# Fitting a nanobody to a cupin surface

The target, a cupin type-2 domain-containing protein from Thioalkalivibrio, offers a chemically mixed site, with hydrophobic side chains among histidines, lysines and glutamates. A binder has to cover the greasy parts without stranding polar groups away from water. None of these binders has been made or assayed, and all structures and outcomes are computed.

Target: MATRHARPGEVVDLATWGDELPGAHSKTIAKQTHMELARIVLRAGESWEAHRVDGPLVFQCLSGRFRFRVGSEDRLLTAGQLLYLQGGEVHAVHAQTDATALLTILFT

Starting nanobody: QVQLVESGGGLVQAGGSLRLSCAASGSISDEDRMGWYRQAPGKQRELVAAIALSDIIVYADSVKGRFTLSRDNAKNTVYLQMNSLKPEDTAVYYCNVFKDRDYWGQGTQVTVSS

The two are predicted to dock like this:
Amino acid sequence: MATRHARPGEVVDLATWGDELPGAHSKTIAKQTHMELARIVLRAGESWEAHRVDGPLVFQCLSGRFRFRVGSEDRLLTAGQLLYLQGGEVHAVHAQTDATALLTILFT
Amino acid sequence: QVQLVESGGGLVQAGGSLRLSCAASGSISDEDRMGWYRQAPGKQRELVAAIALSDIIVYADSVKGRFTLSRDNAKNTVYLQMNSLKPEDTAVYYCNVFKDRDYWGQGTQVTVSS
Repeated sequence: MATRHARPGEVVDLATWGDELPGAHSKTIAKQTHMELARIVLRAGESWEAHRVDGPLVFQCLSGRFRFRVGSEDRLLTAGQLLYLQGGEVHAVHAQTDATALLTILFT
Repeated sequence: QVQLVESGGGLVQAGGSLRLSCAASGSISDEDRMGWYRQAPGKQRELVAAIALSDIIVYADSVKGRFTLSRDNAKNTVYLQMNSLKPEDTAVYYCNVFKDRDYWGQGTQVTVSS
């Protein structure tokens, strides 16, 4: 009961999914056989450790600024920008400001 | 209801190491966040490290490369290996689990002497 998932067809507000500030945490929106959606929250100075997932992913910045590393190259994402990766690509994410994102992972 | 039992804190010289343990009772799923926060006197509680979505580990910049978070799923236990400790790491360290809300341990003191 700790984490509620959205139902198919349910409208999700990405600005507020599941949490009131300042206690907001990253939360799963939906976890299906072929797809996972999550709203990501990182505070300034927090980082996801380098990792990989087996399926392609889309990382879309909703607010703030991320530094996204793929291989040895960094790139910046600000609100309204996204990137995607193929499955198996190692990546790390650092929040330069308090920041939020939509993460979509596909499983083929 | 979740109960958290912390252990492993103490006094150590700068450059030393400590390993903290936190065992959770109750039902913990792989979507629940587990990790460690710390609070030094006069400062706000801050994230140290946590296992978040899909076993992704989050670290604060101040500890990245020195601290390692790991989990033993069979025991519902997370560990924080703290290496290359600095006096600035002195704080009360709190185990945290987030399910429907944040659950906190009682805290364990870590003191790093010069």

Numbering is sequential along each chain, with no antibody scheme. Mutations are always in the binder, and each candidate is compared with the template, the best design up to that point.

## CDR2 and its flanking loops

The first candidate combines L53P, D55G, I57K and F98Y. Leu53 rests against target Ser26 and Lys27, Asp55 has no regular partner, Ile57 pairs its backbone with target Glu49, and Phe98 meets target His25. After these mutations, the binder is predicted to bind more loosely. Its placement is uncertain; proline may distort CDR2, but no mutation is isolated.

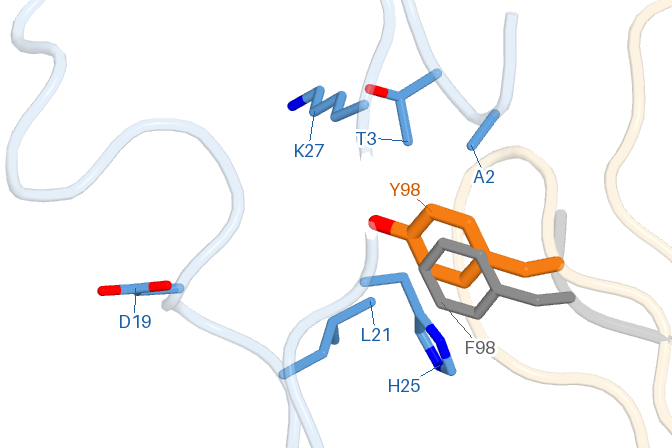
F98Y near target His25 and Lys27, with the old side chain gray, the new one orange and target residues blue. These views use one predicted model apiece and draw its polar contacts as dashes; the discussion ignores those that don't recur across predictions.

Next come D32E, R33K, I57L and Y59W. Asp32 and Arg33 graze target Ala2 and His25, respectively. Ile57 bonds to target Glu49, while Tyr59 leans on that residue and pairs backbones with target Ser47. The computed binding call is a loss. Both backbone pairings survive, Lys33 hydrogen-bonds to His25, and Trp59 to Glu49, so the contacts do not explain the decline.

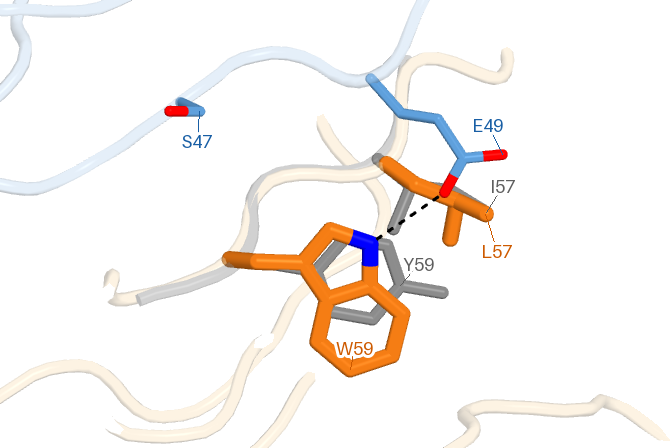
Y59W and I57L beside target Ser47 and Glu49.

E31L and I56S replace a glutamate hydrogen-bonded to target His5 and an isoleucine nestled against target Trp48 and His51. This variant is predicted to bind worse. No reliable arrangement emerges. Leucine cannot make the side-chain hydrogen bond and serine covers little of an aromatic ring, so either could be responsible.

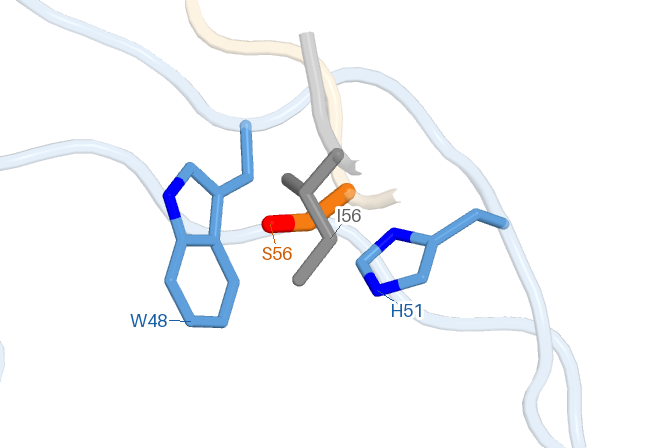
I56S beside target Trp48 and His51.

## Around target His25 and Ser26

A52I enlarges an alanine with no consistent contact, and F98Y adds a hydroxyl to the ring against target His25. The modelled grip tightens. Ile52 reaches target Ser26, and Tyr98 spans His25 and Lys27. Binder Glu31 also settles against target Thr28 and the Lys99 backbone bonds to target Thr3, although Asp30 loses its salt bridge to target Lys31. Broader packing probably outweighs that loss. Both mutations enter the template.

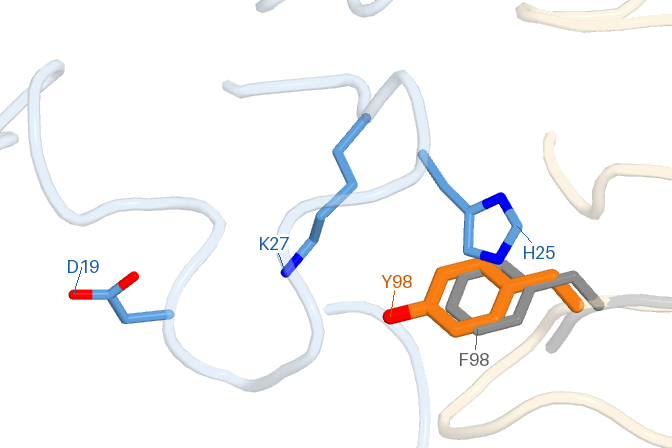
F98Y among target Asp19, His25 and Lys27.

S54L alters a serine that now only brushes target Lys31, and D102E lengthens an aspartate hydrogen-bonded to target His25. These CDR2 and CDR3 mutations greatly weaken predicted binding. Leu54 reaches target Ile105 and Glu102 keeps the bond while adding packing, but binder Glu31 leaves target Thr28. That seems too little to explain so large a drop.

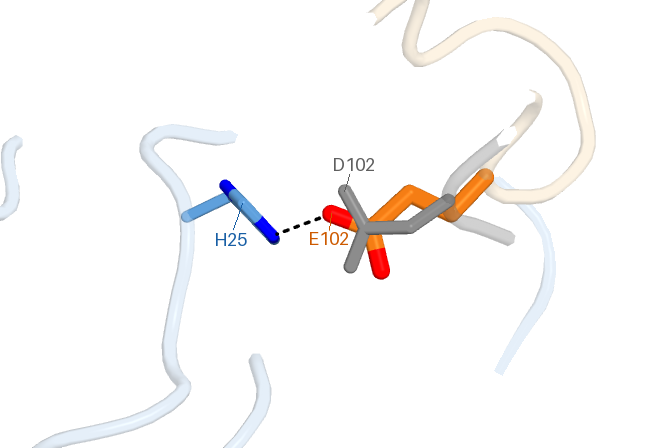
D102E beside target His25.

I52R and S54G change the isoleucine against target Ser26 and the same serine near target Lys31. With them in place, the target is expected to be engaged far worse than by the template. The binder cannot be placed with confidence. Arginine may be too long and charged for the space, and glycine may slacken the loop.

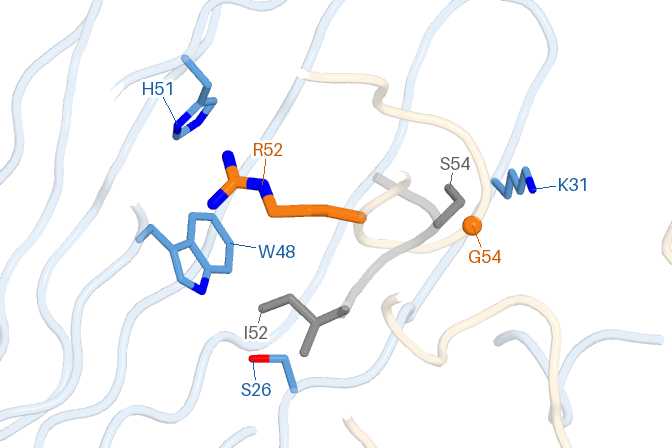
I52R and S54G with target Ser26, Lys31, Trp48 and His51.

## The Glu49 strand and the His5 side

Another candidate joins R33T and I57K with S54L and D102E. Arg33 and Asp102 both hydrogen-bond to target His25, Ser54 skims target Lys31, and Ile57 pairs with target Glu49. After these mutations, the binder is predicted to bind tighter, and all four are carried forward.

Lys57 keeps the backbone pairing and lies along Glu49, plausibly helped by opposite charge. Thr33 gives up His25, Glu102 bonds to it and presses against it, and Leu54 lightly meets target Lys31 and Glu36. Binder Lys99 releases target Thr3. Since S54L and D102E fared badly as a pair, R33T, I57K or both make the difference here, perhaps by relieving crowding at His25 or improving charge balance.

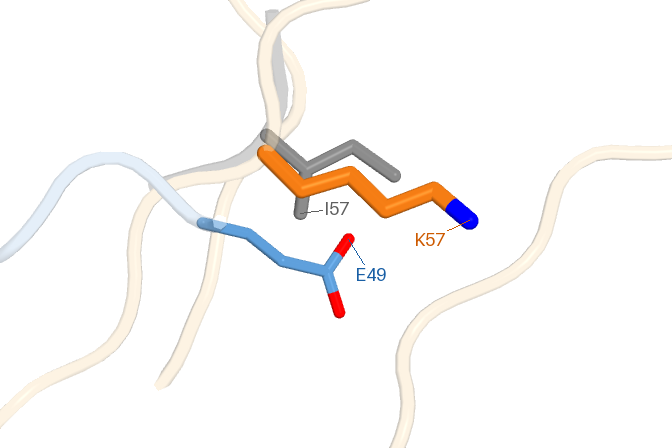
I57K alongside target Glu49.

D30H and E31G replace two CDR1 acids. In this template Asp30 again forms a salt bridge with target Lys31, while Glu31 bonds to target His5 and lies against Thr28. The predicted binding call is a loss. Neither replacement finds a lasting partner, and the returning bond from binder Lys99 to target Thr3 apparently cannot compensate.

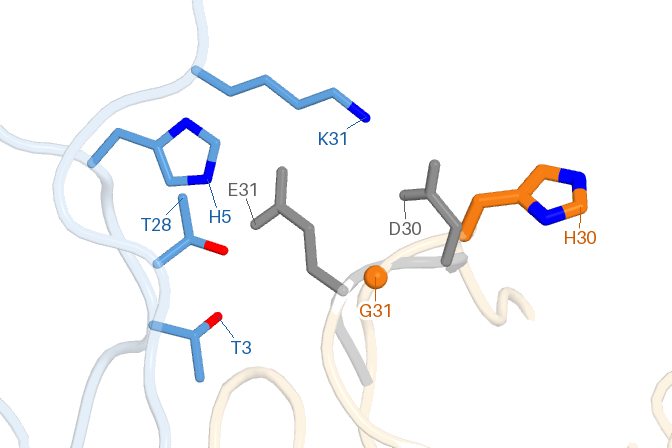
E31G and D30H near target His5, Thr28 and Lys31.

Y59P and E102P act where Tyr59 pairs with target Ser47 and Glu102 bonds to target His25. The variant is predicted to bind far worse. Its position on the target is unresolved. Proline lacks both the backbone NH used in strand pairing and a polar side chain, so it could disrupt both sites.

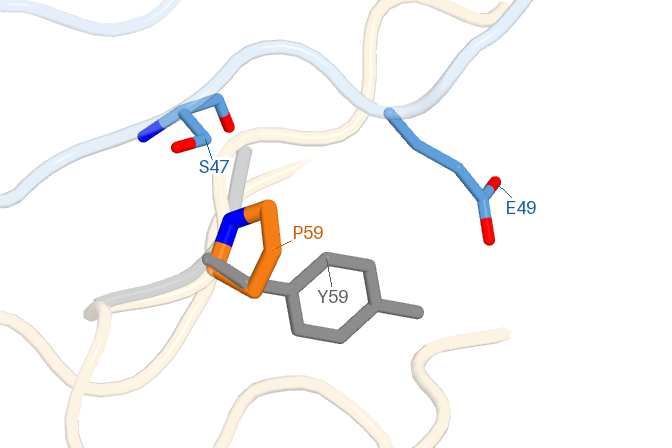
Y59P near target Ser47 and Glu49, with the variant overlaid on the template's pose.

## The aromatic contacts

L53V, L54K, I56E and K99R arrive together. Leu53 touches target Ala38, Leu54 grazes target Lys31 and Glu36, Ile56 sits against target Trp48 and His51, and Lys99 has no stable partner. The modelled grip loosens sharply. No dependable complex results, possibly because charges replace hydrophobic side chains in CDR2.

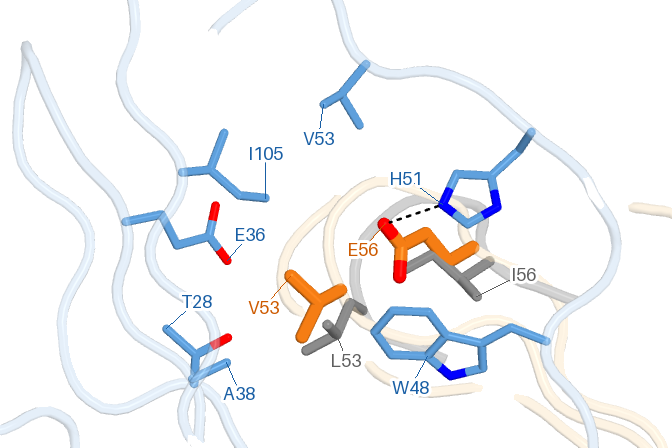
L53V and I56E near target Ala38, Trp48, His51 and Ile105.

The next set is E31F, D32L, Y59F and Y98H. Glu31 engages target His5 and Thr28, Asp32 brushes target Thr3, Tyr59 lies along target Ser47 and Glu49, and Tyr98 meets target His25. These mutations across the three CDRs weaken predicted binding. Phe59 preserves its contacts and Leu32 settles against Thr3, but Phe31 disengages. His98 hydrogen-bonds to His25 while binder Glu102 loses it, suggesting competition for that histidine.

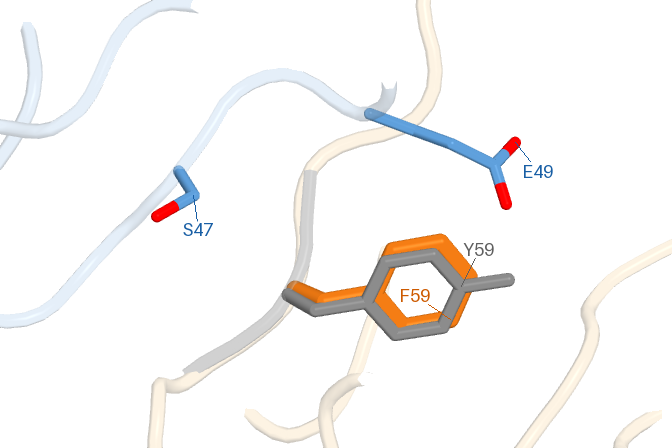
Y59F beside target Ser47 and Glu49.

## The target's N-terminus

D55G and D100Y replace aspartates that have no persistent target contact. With them in place, the target is expected to be engaged better than by the template, and both are kept. Gly55 still has no partner, and Tyr100 only skims target Met1 and Ala2. The contacts explain little; shedding unpaired negative charge or easing the CDR2 turn may help.

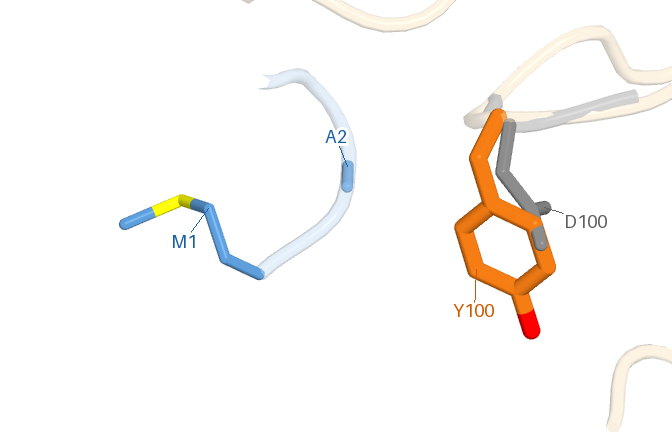
D100Y near target Met1 and Ala2.

D30R, D32N, I56V and Y100P follow. Asp30 pairs with target Lys31, Asp32 grazes target Thr3, Ile56 contacts target Trp48 and His51, and Tyr100 skims the N-terminus. After these mutations, the binder is predicted to bind much more loosely. Val56 holds its contacts, Pro100 meets target Met1, and binder Ile52 and Tyr98 reach target Trp48 and Leu21. However, Arg30 and Asn32 have no partners, and binder Glu31 packs less against target His5. Reversing the charge facing Lys31 is a plausible cause.

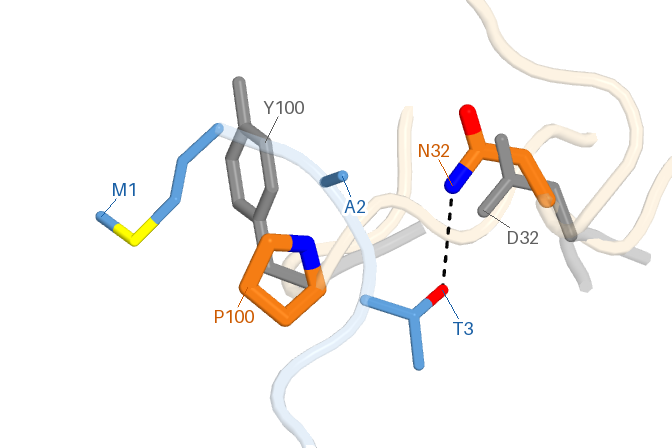
Y100P and D32N near target Met1, Ala2 and Thr3.

## The hydrophobic face at Ile105 and Leu42

L54Y and Y59F change a leucine that now rests on target Ile105 and the tyrosine along target Ser47 and Glu49. The computed binding call is essentially no change, so the template stays. Tyr54 hydrogen-bonds to target Glu36 and covers Leu103 and Ile105, while Phe59 keeps the old contacts. The extra contacts may only offset the cost of burying polar groups.

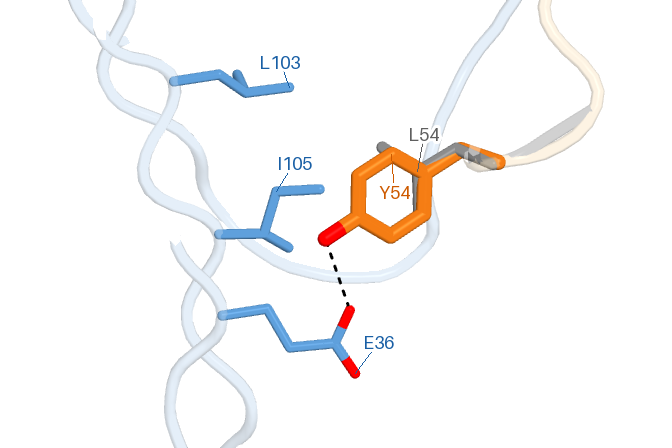
L54Y among target Glu36, Leu103 and Ile105.

T33S trims a threonine lightly touching target His25 and Ser26, and L54I reshapes the leucine on target Ile105. This variant is predicted to bind worse. Ser33 loses touch and Ile54 shifts to target Val53. Binder Tyr98 gains target Leu21, but binder Glu31, Leu53 and Val58 part from target Thr28, Ser26 and Leu42, respectively. Branching nearer the backbone at position 54 may unseat the loop.

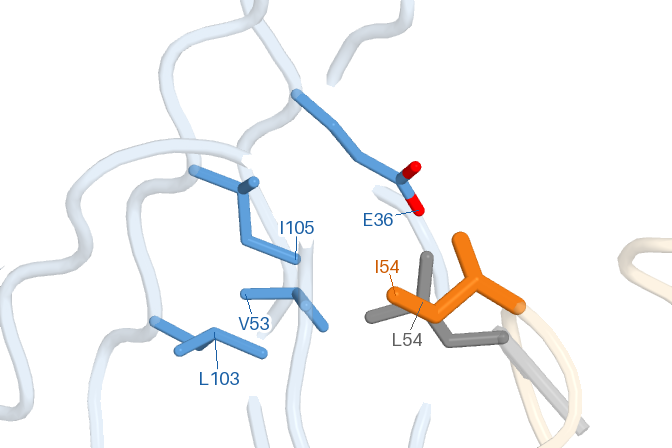
L54I among target Glu36, Val53, Leu103 and Ile105.

V58W enlarges the valine against target Leu42, and Y98S removes the ring against target His25. The predicted grip loosens greatly. The binder's placement is again doubtful. Tryptophan may overfill one contact while serine empties the other.

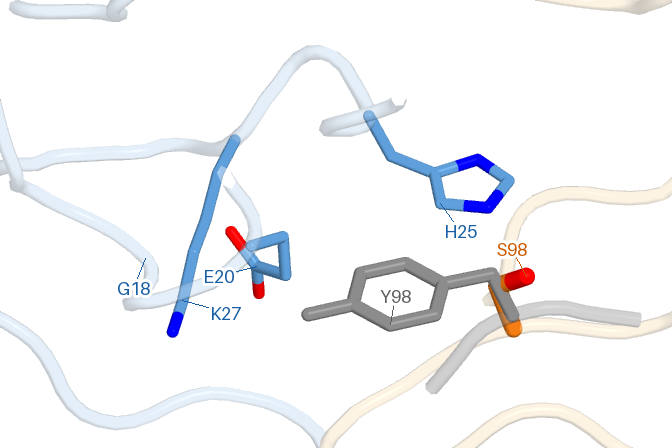
Y98S near target His25 and Lys27, with the variant overlaid on the template's pose.

## What this target wants

The best design carries R33T, A52I, S54L, D55G, I57K, F98Y, D100Y and D102E. It has a confidently modelled interface and is predicted to bind far better than the start.

Final nanobody: QVQLVESGGGLVQAGGSLRLSCAASGSISDEDTMGWYRQAPGKQRELVAAIILLGIKVYADSVKGRFTLSRDNAKNTVYLQMNSLKPEDTAVYYCNVYKYREYWGQGTQVTVSS

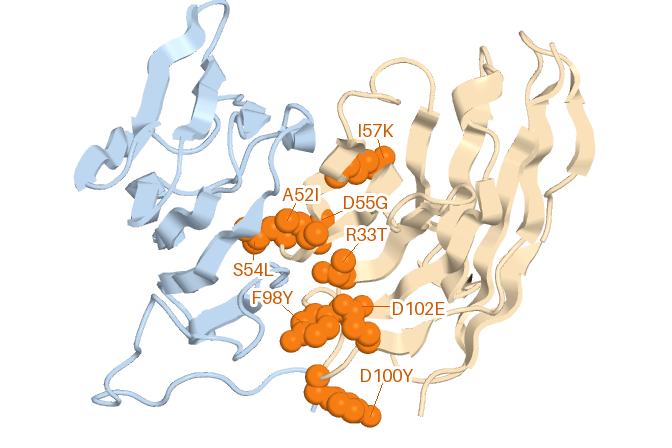
The whole final complex, with the target pale blue, the binder pale orange and side chains that differ from the start as orange spheres.

The predictions favor a CDR2 that pairs as a strand, with Lys57 against target Glu49 and an aromatic residue at 59 against target Ser47. Framework Asp61 extends this edge to target Gly45 and His94, supported by binder Leu47 and Lys64. Nearby, they favor moderately sized hydrophobic side chains: Ile52, Leu53 against target Ser26, Lys27 and Ala38, Leu54 on target Ile105, Ile56 on target Trp48 and His51, and Val58 on target Leu42. Tyrosine also appears tolerated at 54.

In the flanking loops, they favor acids at binder positions 30 and 31 for target Lys31 and His5, and Tyr98 with Glu102 around target His25. The unpartnered acids at 55 and 100 appear dispensable.

The predictions disfavor proline in CDR2, charges at its hydrophobic positions, a much larger residue at 58, and loss of the acids at 30 and 31 or the ring at 98. Because every candidate combines mutations, these preferences for individual positions remain inferences.